The target is a DUF3795 domain-containing protein from Oscillospiraceae.

Target sequence: MQERVELLAPCGVYCGLCSRYLAAKKPCGGCRGPAAQLAVSCQKCAIRGCVQARGAGGCLTCASWPCKKLLPLYKNYRRRYQVDLPAFVAHIKTVGKPRALAALQESHRCPACGRLFSLQDGCCLHCLKKE

Starting minibinder: NDFEELKKYFLYQIFKVFKRKKNSKRVMLSLKNFLRIYRRAFKEGDYADLIYAAPVMINLLKR

Co-folded model of the target and the binder:
């Protein structure tokens, strides 16, 4: 699957590798899409709301980055999933969005079956469950 | 050279995890993924993606 810049959330999470986006049943549409297509817990996201209220393109170019709204998100991704979102933002700034997304996506591709695995899973559950 | 040292460091992390977790399939899949990304960087002579991706793959392995 080709990487999609429109699936890069304002906060720096790549929705294309979010478990809710990758879900087989009622997948999330991505944080830049219609609110009705978001997971219920994401519909009230303060970060998404801040970006919309300001008419901004996202948080990565905000002068206050990383702000008090972002810090808990970044801490939670590091604690729960061992995902370093600030490091990914730095890579985006170094090589650009399309290339950084491609690199992130390829680090989450199963070498046995070619399926993408989510940031949340951290491994290809399809192949690991096959024994 | 610098990318050979990165390869050595990644392999060291692989062995450390293998000793602790006993999950050889997970370790082998992680190694295959690292080598695929490494070979691309070596062929293209551009290591920016590998420098980013190697810590990512180590973190995934440790989970």
């Amino acid at each position: 699957m080709q990487e999609r810049v429109e699936l890069l959330a304002p906060c720096g999470v790549y929705c294309g590798l979010c478990s809710r986006y990758l879900a087989a049943k009622k997948p999330c549409g991505g944080c830049r899409g219609p609110a009705a297509q978001l997971a219920v817990s994401c519909q009230k996201c303060a970060i998404r709301g801040c970006v919309q209220a300001r008419g901004a393109g996202g948080c990565l170019t905000c002068a206050s980055w990383p702000c008090k709204k972002l810090l808990p998100l970044y801490k939670n991704y590091r604690r729960r999933y061992q995902v370093d979102l600030p490091a990914f933002v730095a890579h985006i700034k170094t090589v650009g969005k399309p290339r950084a997304l491609a690199a992130l996506q390829e680090s989450h591709r199963c070498p046995a079956c070619g399926r993408l695995f989510s940031l949340q899973d951290g491994c290809c559950l399809h192949c690991l469950k096959k024994e | 050279n610098d990318f050979e040292e990165l390869k050595k460091y990644f392999l060291y992390q692989i062995f450390k995890v293998f000793k602790r977790k006993k999950n050889s399939k997970r370790v082998m899949l992680s190694l295959k993924n690292f080598l695929r990304i490494y070979r691309r960087a070596f062929k293209e002579g551009d290591y920016a993606d590998l420098i980013y991706a190697a810590p990512v793959m180590i973190n995934l392995l440790k989970r």

All structures and binding outcomes here were computed, not measured.

The first variant combined L29E and R36Y in the binder's second helix. L29 had rested on the target's P111, while R36 made a salt bridge and a backbone hydrogen bond with target E106. The variant ranked far lower than the starting design, which remained the reference, the best design so far. No reliable pose emerged, perhaps because a greasy contact became charged just as a salt bridge was removed.

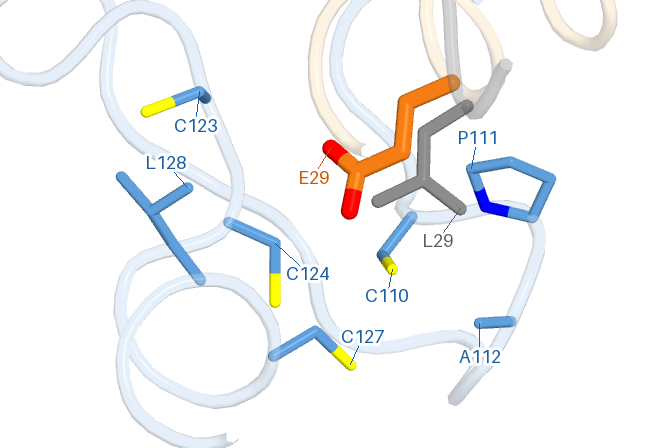
L29E near target P111 and L128, with the old side chain gray, the new one orange and target residues blue. Only one of the repeated predictions is pictured each time, with dashes for its possible hydrogen bonds; the text follows the consensus of the predictions, so the two can differ.

Next came I37M in the second helix and L60Q in the third. I37 had touched target S107, and L60 lay against target F117 and G122. This was a far better predicted binder and became the reference. M37 reached target E106 as well as S107. Q60 kept leucine's contacts and added hydrogen bonds to target H108 and the S107 backbone. Glutamine seems to suit this partly polar site, though either edit could have driven the gain.

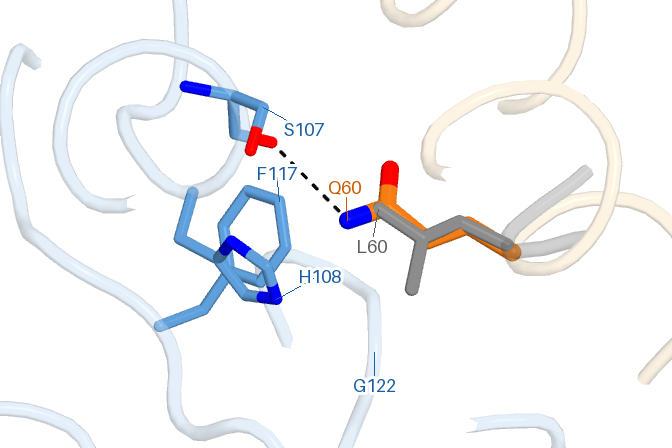
L60Q among target S107, H108, F117 and G122.

N23F changed a loop residue with no lasting target contact, and N59E a third-helix residue that leaned on target Q82. Together they were predicted to weaken binding greatly. The binder could not be placed with confidence, leaving the cause unclear.

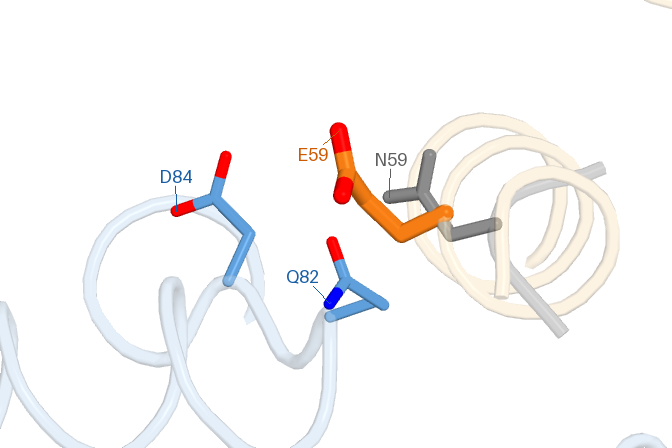
N59E, overlaid on the reference pose, near target Q82 and D84.

K25E and L29R both altered the second helix. K25 had touched target C127 and L128, hydrogen-bonding to the C127 backbone, while L29 met target P111. The variant ranked far lower. R29 reached target P111 and A112, but E25 held no stable contact, and binder R26, K32 and N33 each lost an interaction. The altered charges may have loosened this stretch of helix.

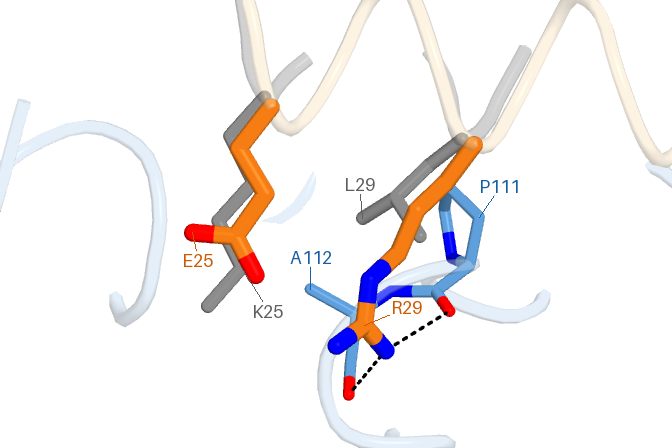
L29R and K25E with target P111 and A112, the old binder overlaid on the new pose.

In the third helix, A48F enlarged a residue that grazed target H91, V95 and R99, while Y52I removed a ring nestled against target A87, F88, H91 and L104. The pair was expected to hurt binding. F48 met target R99, and I52 touched only target H91 and A103. Binder D49 also lost its hydrogen bond to H91. Moving the bulk probably changed how the helix sat.

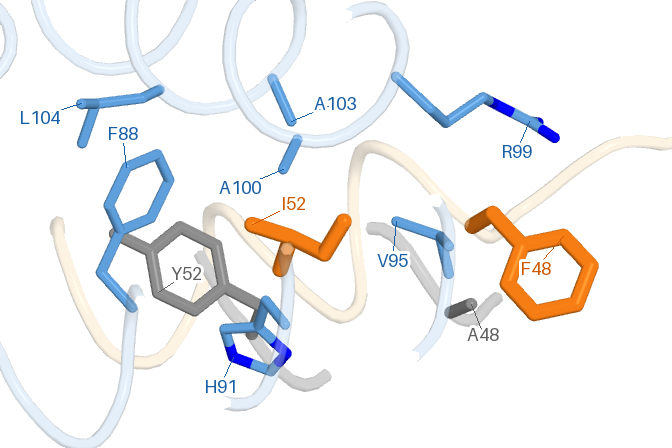
Y52I and A48F near target F88, H91, R99, A103 and L104.

Another variant paired L29M, at the contact with target P111, with D49E. From the third helix, D49 had hydrogen-bonded to target H91, formed a salt bridge with R99 and touched A103. The result was a much poorer predicted binder with no dependable pose. Both edits preserved chemical character, so side-chain length or shape may have mattered.

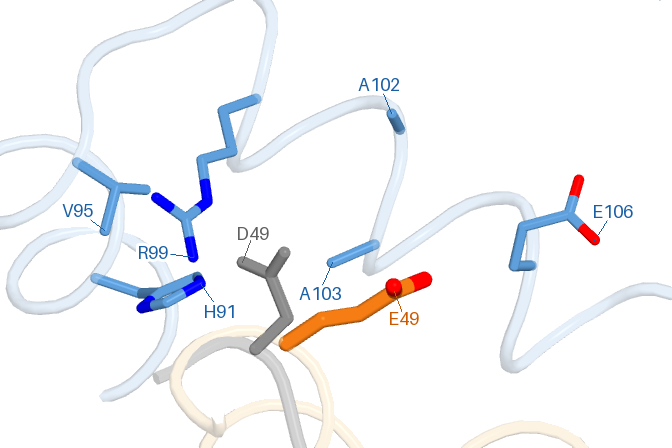
D49E, overlaid on the reference pose, near target H91, R99 and A103.

R26M replaced a second-helix residue lying on target L128, and D46E lengthened a loop residue salt-bridged to target R99. Predicted binding weakened sharply, and no convincing complex formed. The bridge may need aspartate's shorter reach, or losing the binder's arginine may have been responsible.

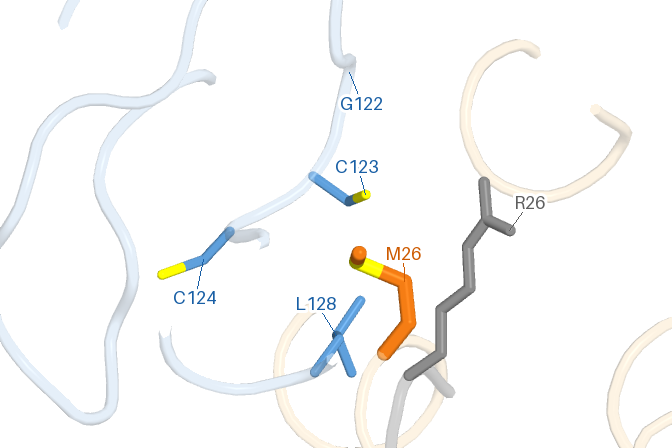
R26M, overlaid on the reference pose, near target C123 and L128.

R36L and Y52L put leucine in place of both the arginine paired with target E106 and the ring against target A87, F88, H91 and L104. This variant ranked far below the reference. Its placement was uncertain, plausibly because it gave up a salt bridge and a broad aromatic surface together.

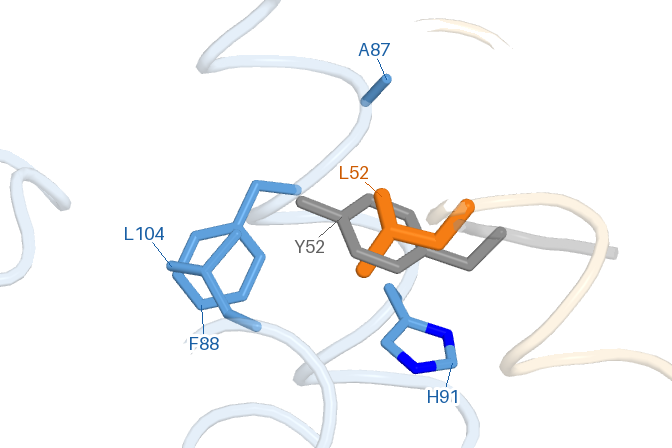
Y52L beside target A87, F88, H91 and L104.

N33H and M37L sat one turn apart on the second helix. N33 had touched target P111 and hydrogen-bonded to the R109 backbone, while M37 lay across target E106 and S107. The variant was a poorer predicted binder. H33 only brushed E106 and S107, L37 made no lasting contact, and binder K25 and K32 lost interactions too. Asparagine's compact amide may fit the target backbone better than a histidine ring.

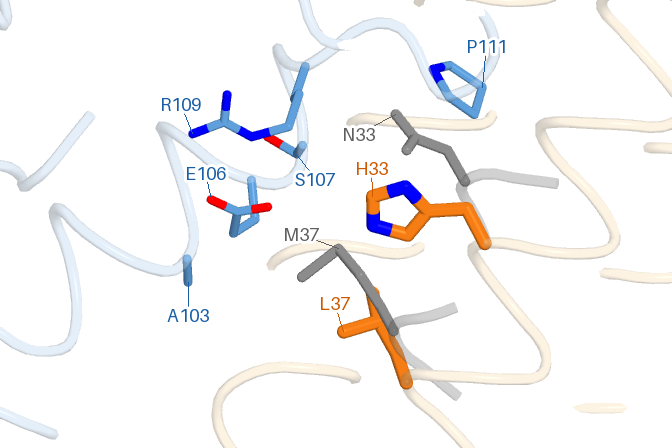
N33H and M37L near target E106, S107, R109 and P111.

M37N, at the contact with target E106 and S107, came with R63N. The binder's terminal R63 had touched target Y81 and Q82 and hydrogen-bonded to the backbone at Y81, L119, Q120 and D121. These edits were expected to hurt badly, and yielded no trustworthy pose. Asparagine may be too short at either site.

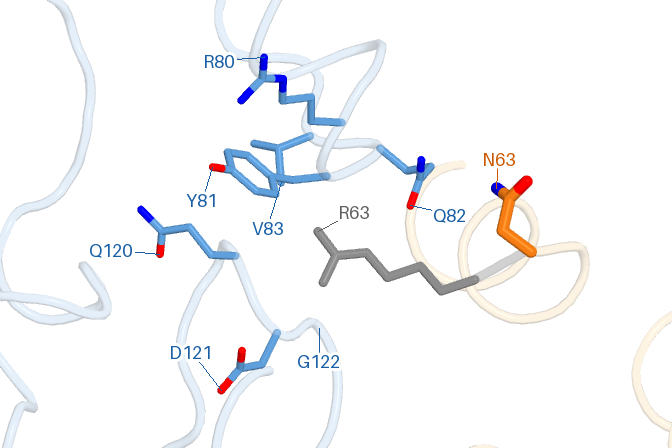
R63N near target Y81, Q82, Q120 and D121.

D49T and Y52F changed the aspartate that engaged target H91, R99 and A103, and the tyrosine against target A87, F88, H91 and L104. The variant ranked higher, and both edits joined the reference. F52 sat against target F88, H91, A103 and L104, while T49 merely skimmed A103. The aspartate's salt bridge and hydrogen bond were evidently dispensable here. A ring without a hydroxyl may suit this largely nonpolar patch, although neither edit was tested alone.

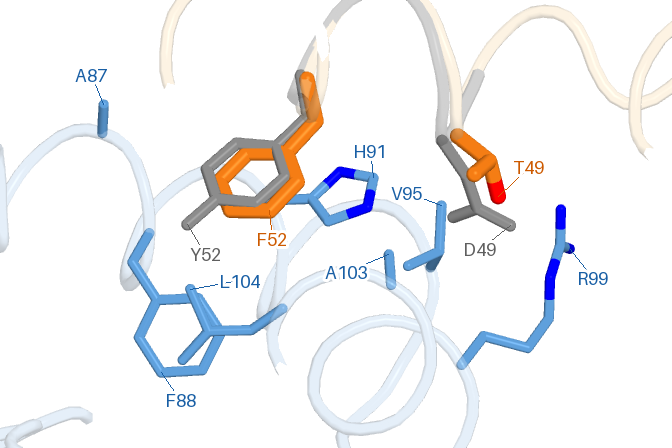
Y52F and D49T near target F88, H91, R99, A103 and L104.

I14V trimmed a first-helix residue with no regular target contact, and N59G removed the side chain resting on target Q82. Predicted binding was essentially unchanged, and the reference stayed. G59 hardly reached Q82, while binder R63 gained a hydrogen bond to the target's L119 backbone. The asparagine's contact may contribute little.

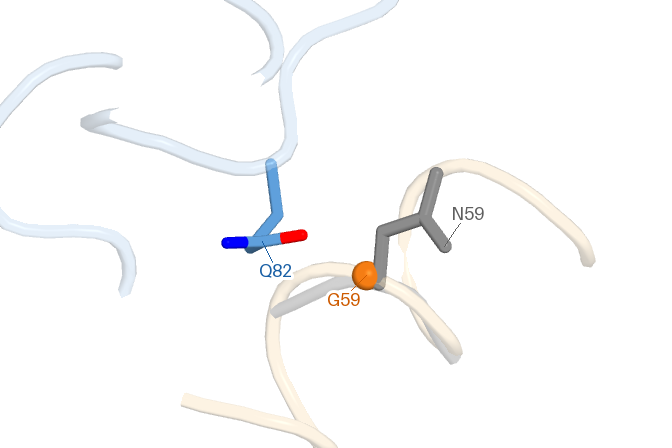
N59G beside target Q82.

R20A altered another first-helix residue without a steady target partner, while M37I restored the original residue at the contact with target E106 and S107. The variant ranked far lower. I37 still touched both, and binder N33 lost its bond to the target's R109 backbone. Yet binder R40 gained a salt bridge to E106 and R63 a backbone hydrogen bond, so the contacts do not readily explain the drop.

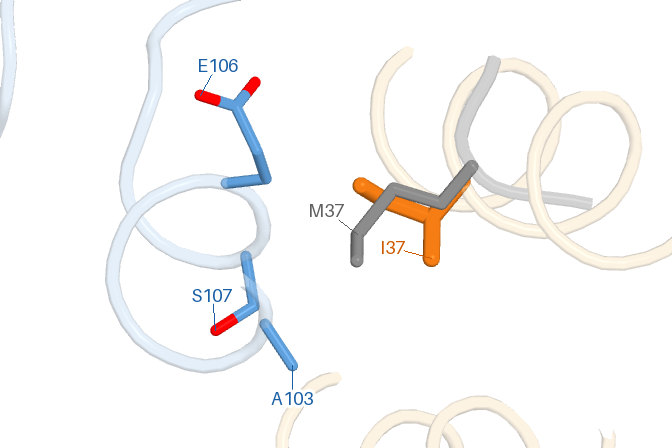
M37I near target A103, E106 and S107.

F52L exchanged the ring on target F88, H91, A103 and L104 for a branched chain, and N59S shortened the residue on target Q82. This was a much poorer predicted binder. S59 hydrogen-bonded to the Q82 backbone, but L52 left F88 and L104, touching target H91, R99 and A103. Since glycine had been tolerated at binder position 59, the missing ring is the likelier cause.

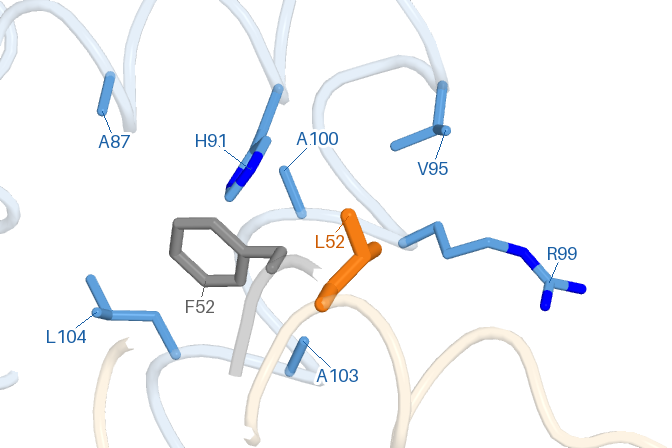
F52L near target H91, R99, A103 and L104.

A48P was paired with R63Q. A48 had lightly brushed target H91, V95 and R99, while R63 lay against target Y81, Q82 and D121 and bonded to the Q120 and D121 backbone. The edits were predicted to weaken binding greatly. P48 stayed peripheral, and Q63 touched only target C123. Glutamine probably could not reproduce arginine's reach and hydrogen bonding, and proline may also have disturbed the helix.

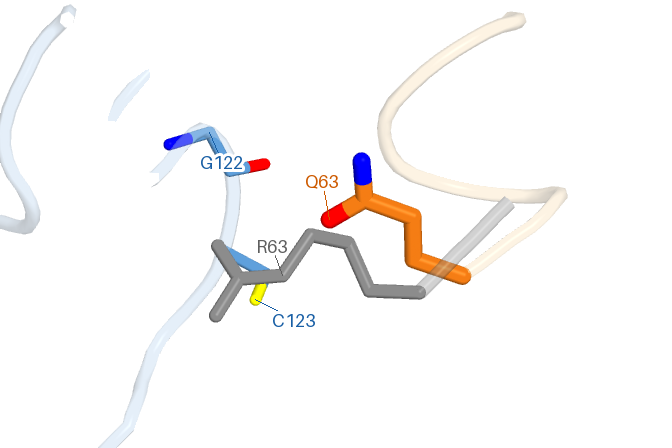
R63Q near target G122 and C123, the old binder overlaid on the new pose.

A48E put a charge at that same lightly engaged position, and F52A removed the ring from target F88, H91, A103 and L104. The variant ranked far lower. E48 found no stable partner, and A52 retained only H91. A methyl group presumably left most of the patch uncovered.

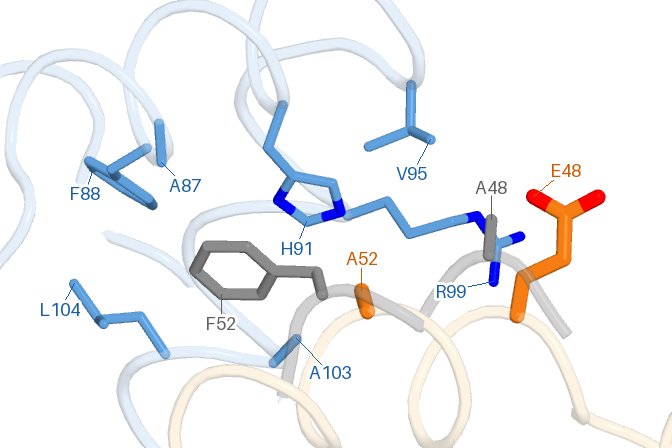
F52A and A48E near target F88, H91, R99, A103 and L104.

D46N neutralized the partner of target R99, while R63N shortened the arginine engaging target Y81, Q82, Q120 and D121. The combination was expected to hurt severely. No reliable complex was predicted, consistent with losing polar anchors at both ends of the third helix.

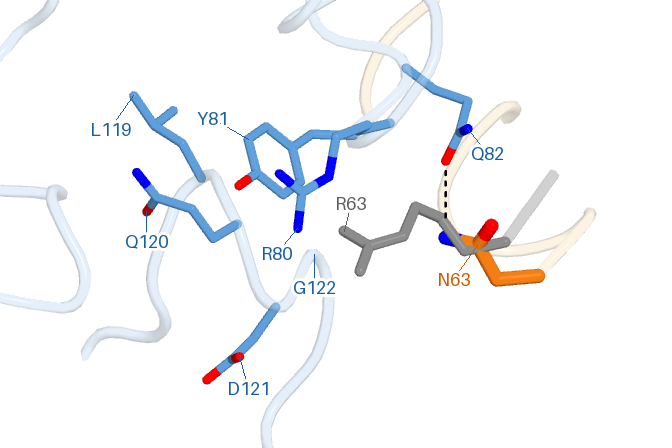
R63N among target Y81, Q82, L119, Q120 and D121.

R26L changed the residue lying on target C123 and L128. Alongside it, Q60S shortened the glutamine that touched target F117 and G122 and bonded to H108 and the S107 backbone. The outcome was a far poorer predicted binder with a shifted pose. L26 kept arginine's contacts, but S60 bonded to the G122 backbone instead, and binder R36 lost its salt bridge to target E106. Serine was probably too short to hold the original arrangement.

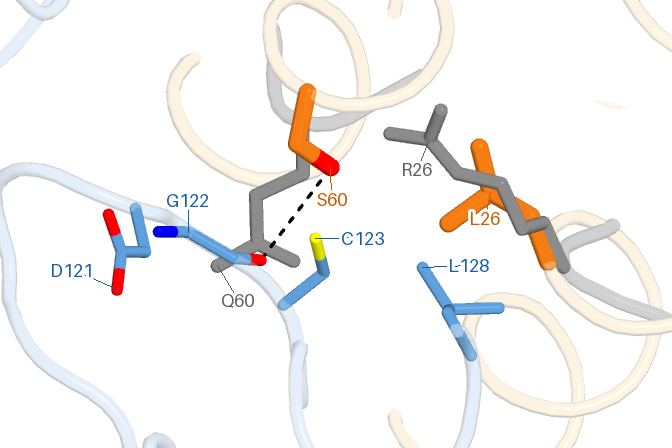
Q60S and R26L near target G122, C123 and L128, the old binder overlaid on the new pose.

K25P and L29K changed two residues touching target L128. K25 had also bonded to the target's C127 backbone, and L29 rested on target P111. The variant ranked far lower and had no credible pose. Proline cannot supply lysine's hydrogen bond, and a charge at binder position 29 may suit its nonpolar neighbors poorly.

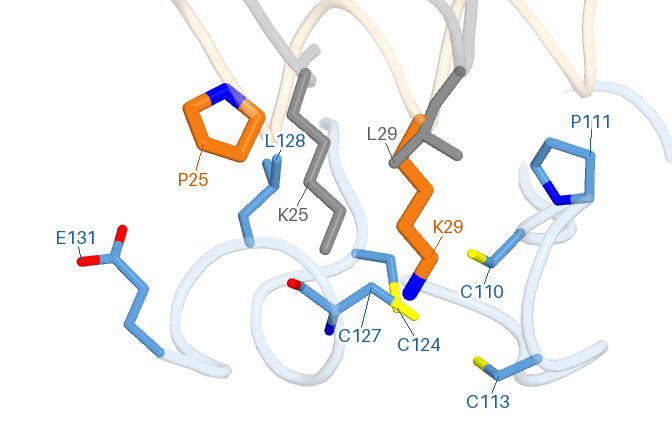
L29K and K25P, overlaid on the reference pose, near target P111, C127 and L128.

The best design overall carried I37M, D49T, Y52F and L60Q, and was a far better predicted binder than the start.

Final sequence: NDFEELKKYFLYQIFKVFKRKKNSKRVMLSLKNFLRMYRRAFKEGDYATLIFAAPVMINQLKR

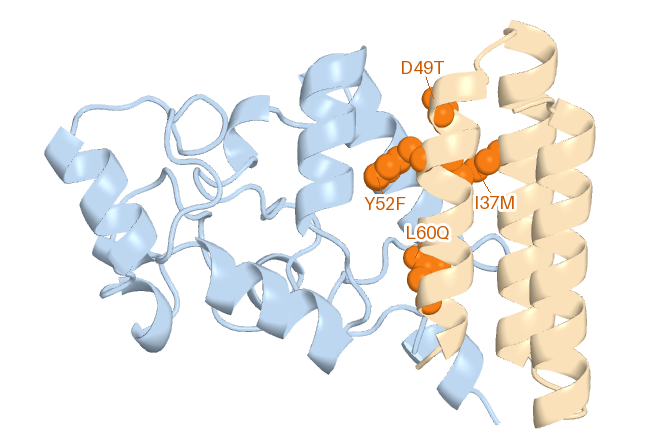
The final complex, with the target pale blue, the binder pale orange and side chains changed from the start as orange spheres.

For this target, the predictions favor an interface carried by the binder's second and third helices and adjoining loops, though paired edits make each position's preference an inference. The clearest preference is an aromatic ring at binder position 52, covering target F88, H91 and L104. Glutamine is favored at 60, reaching target S107 and H108, and arginine at 63, bonding to the target backbone around Q120 and D121.

Along the second helix, the predictions favor K25 bonding to target C127, a long side chain such as R26 on target L128, leucine at 29 on target P111, N33 against the target backbone, and methionine at 37 across target E106 and S107. They also favor keeping the salt bridges from binder R36 to target E106 and from binder D46 to target R99. Binder position 49 can take threonine, and 59 appears to tolerate glycine.

The predictions argue against removing the ring at 52, shortening 60 or 63, or putting a charge at 29. Even conservative swaps deserve caution, since variants carrying D46E or D49E ranked far lower.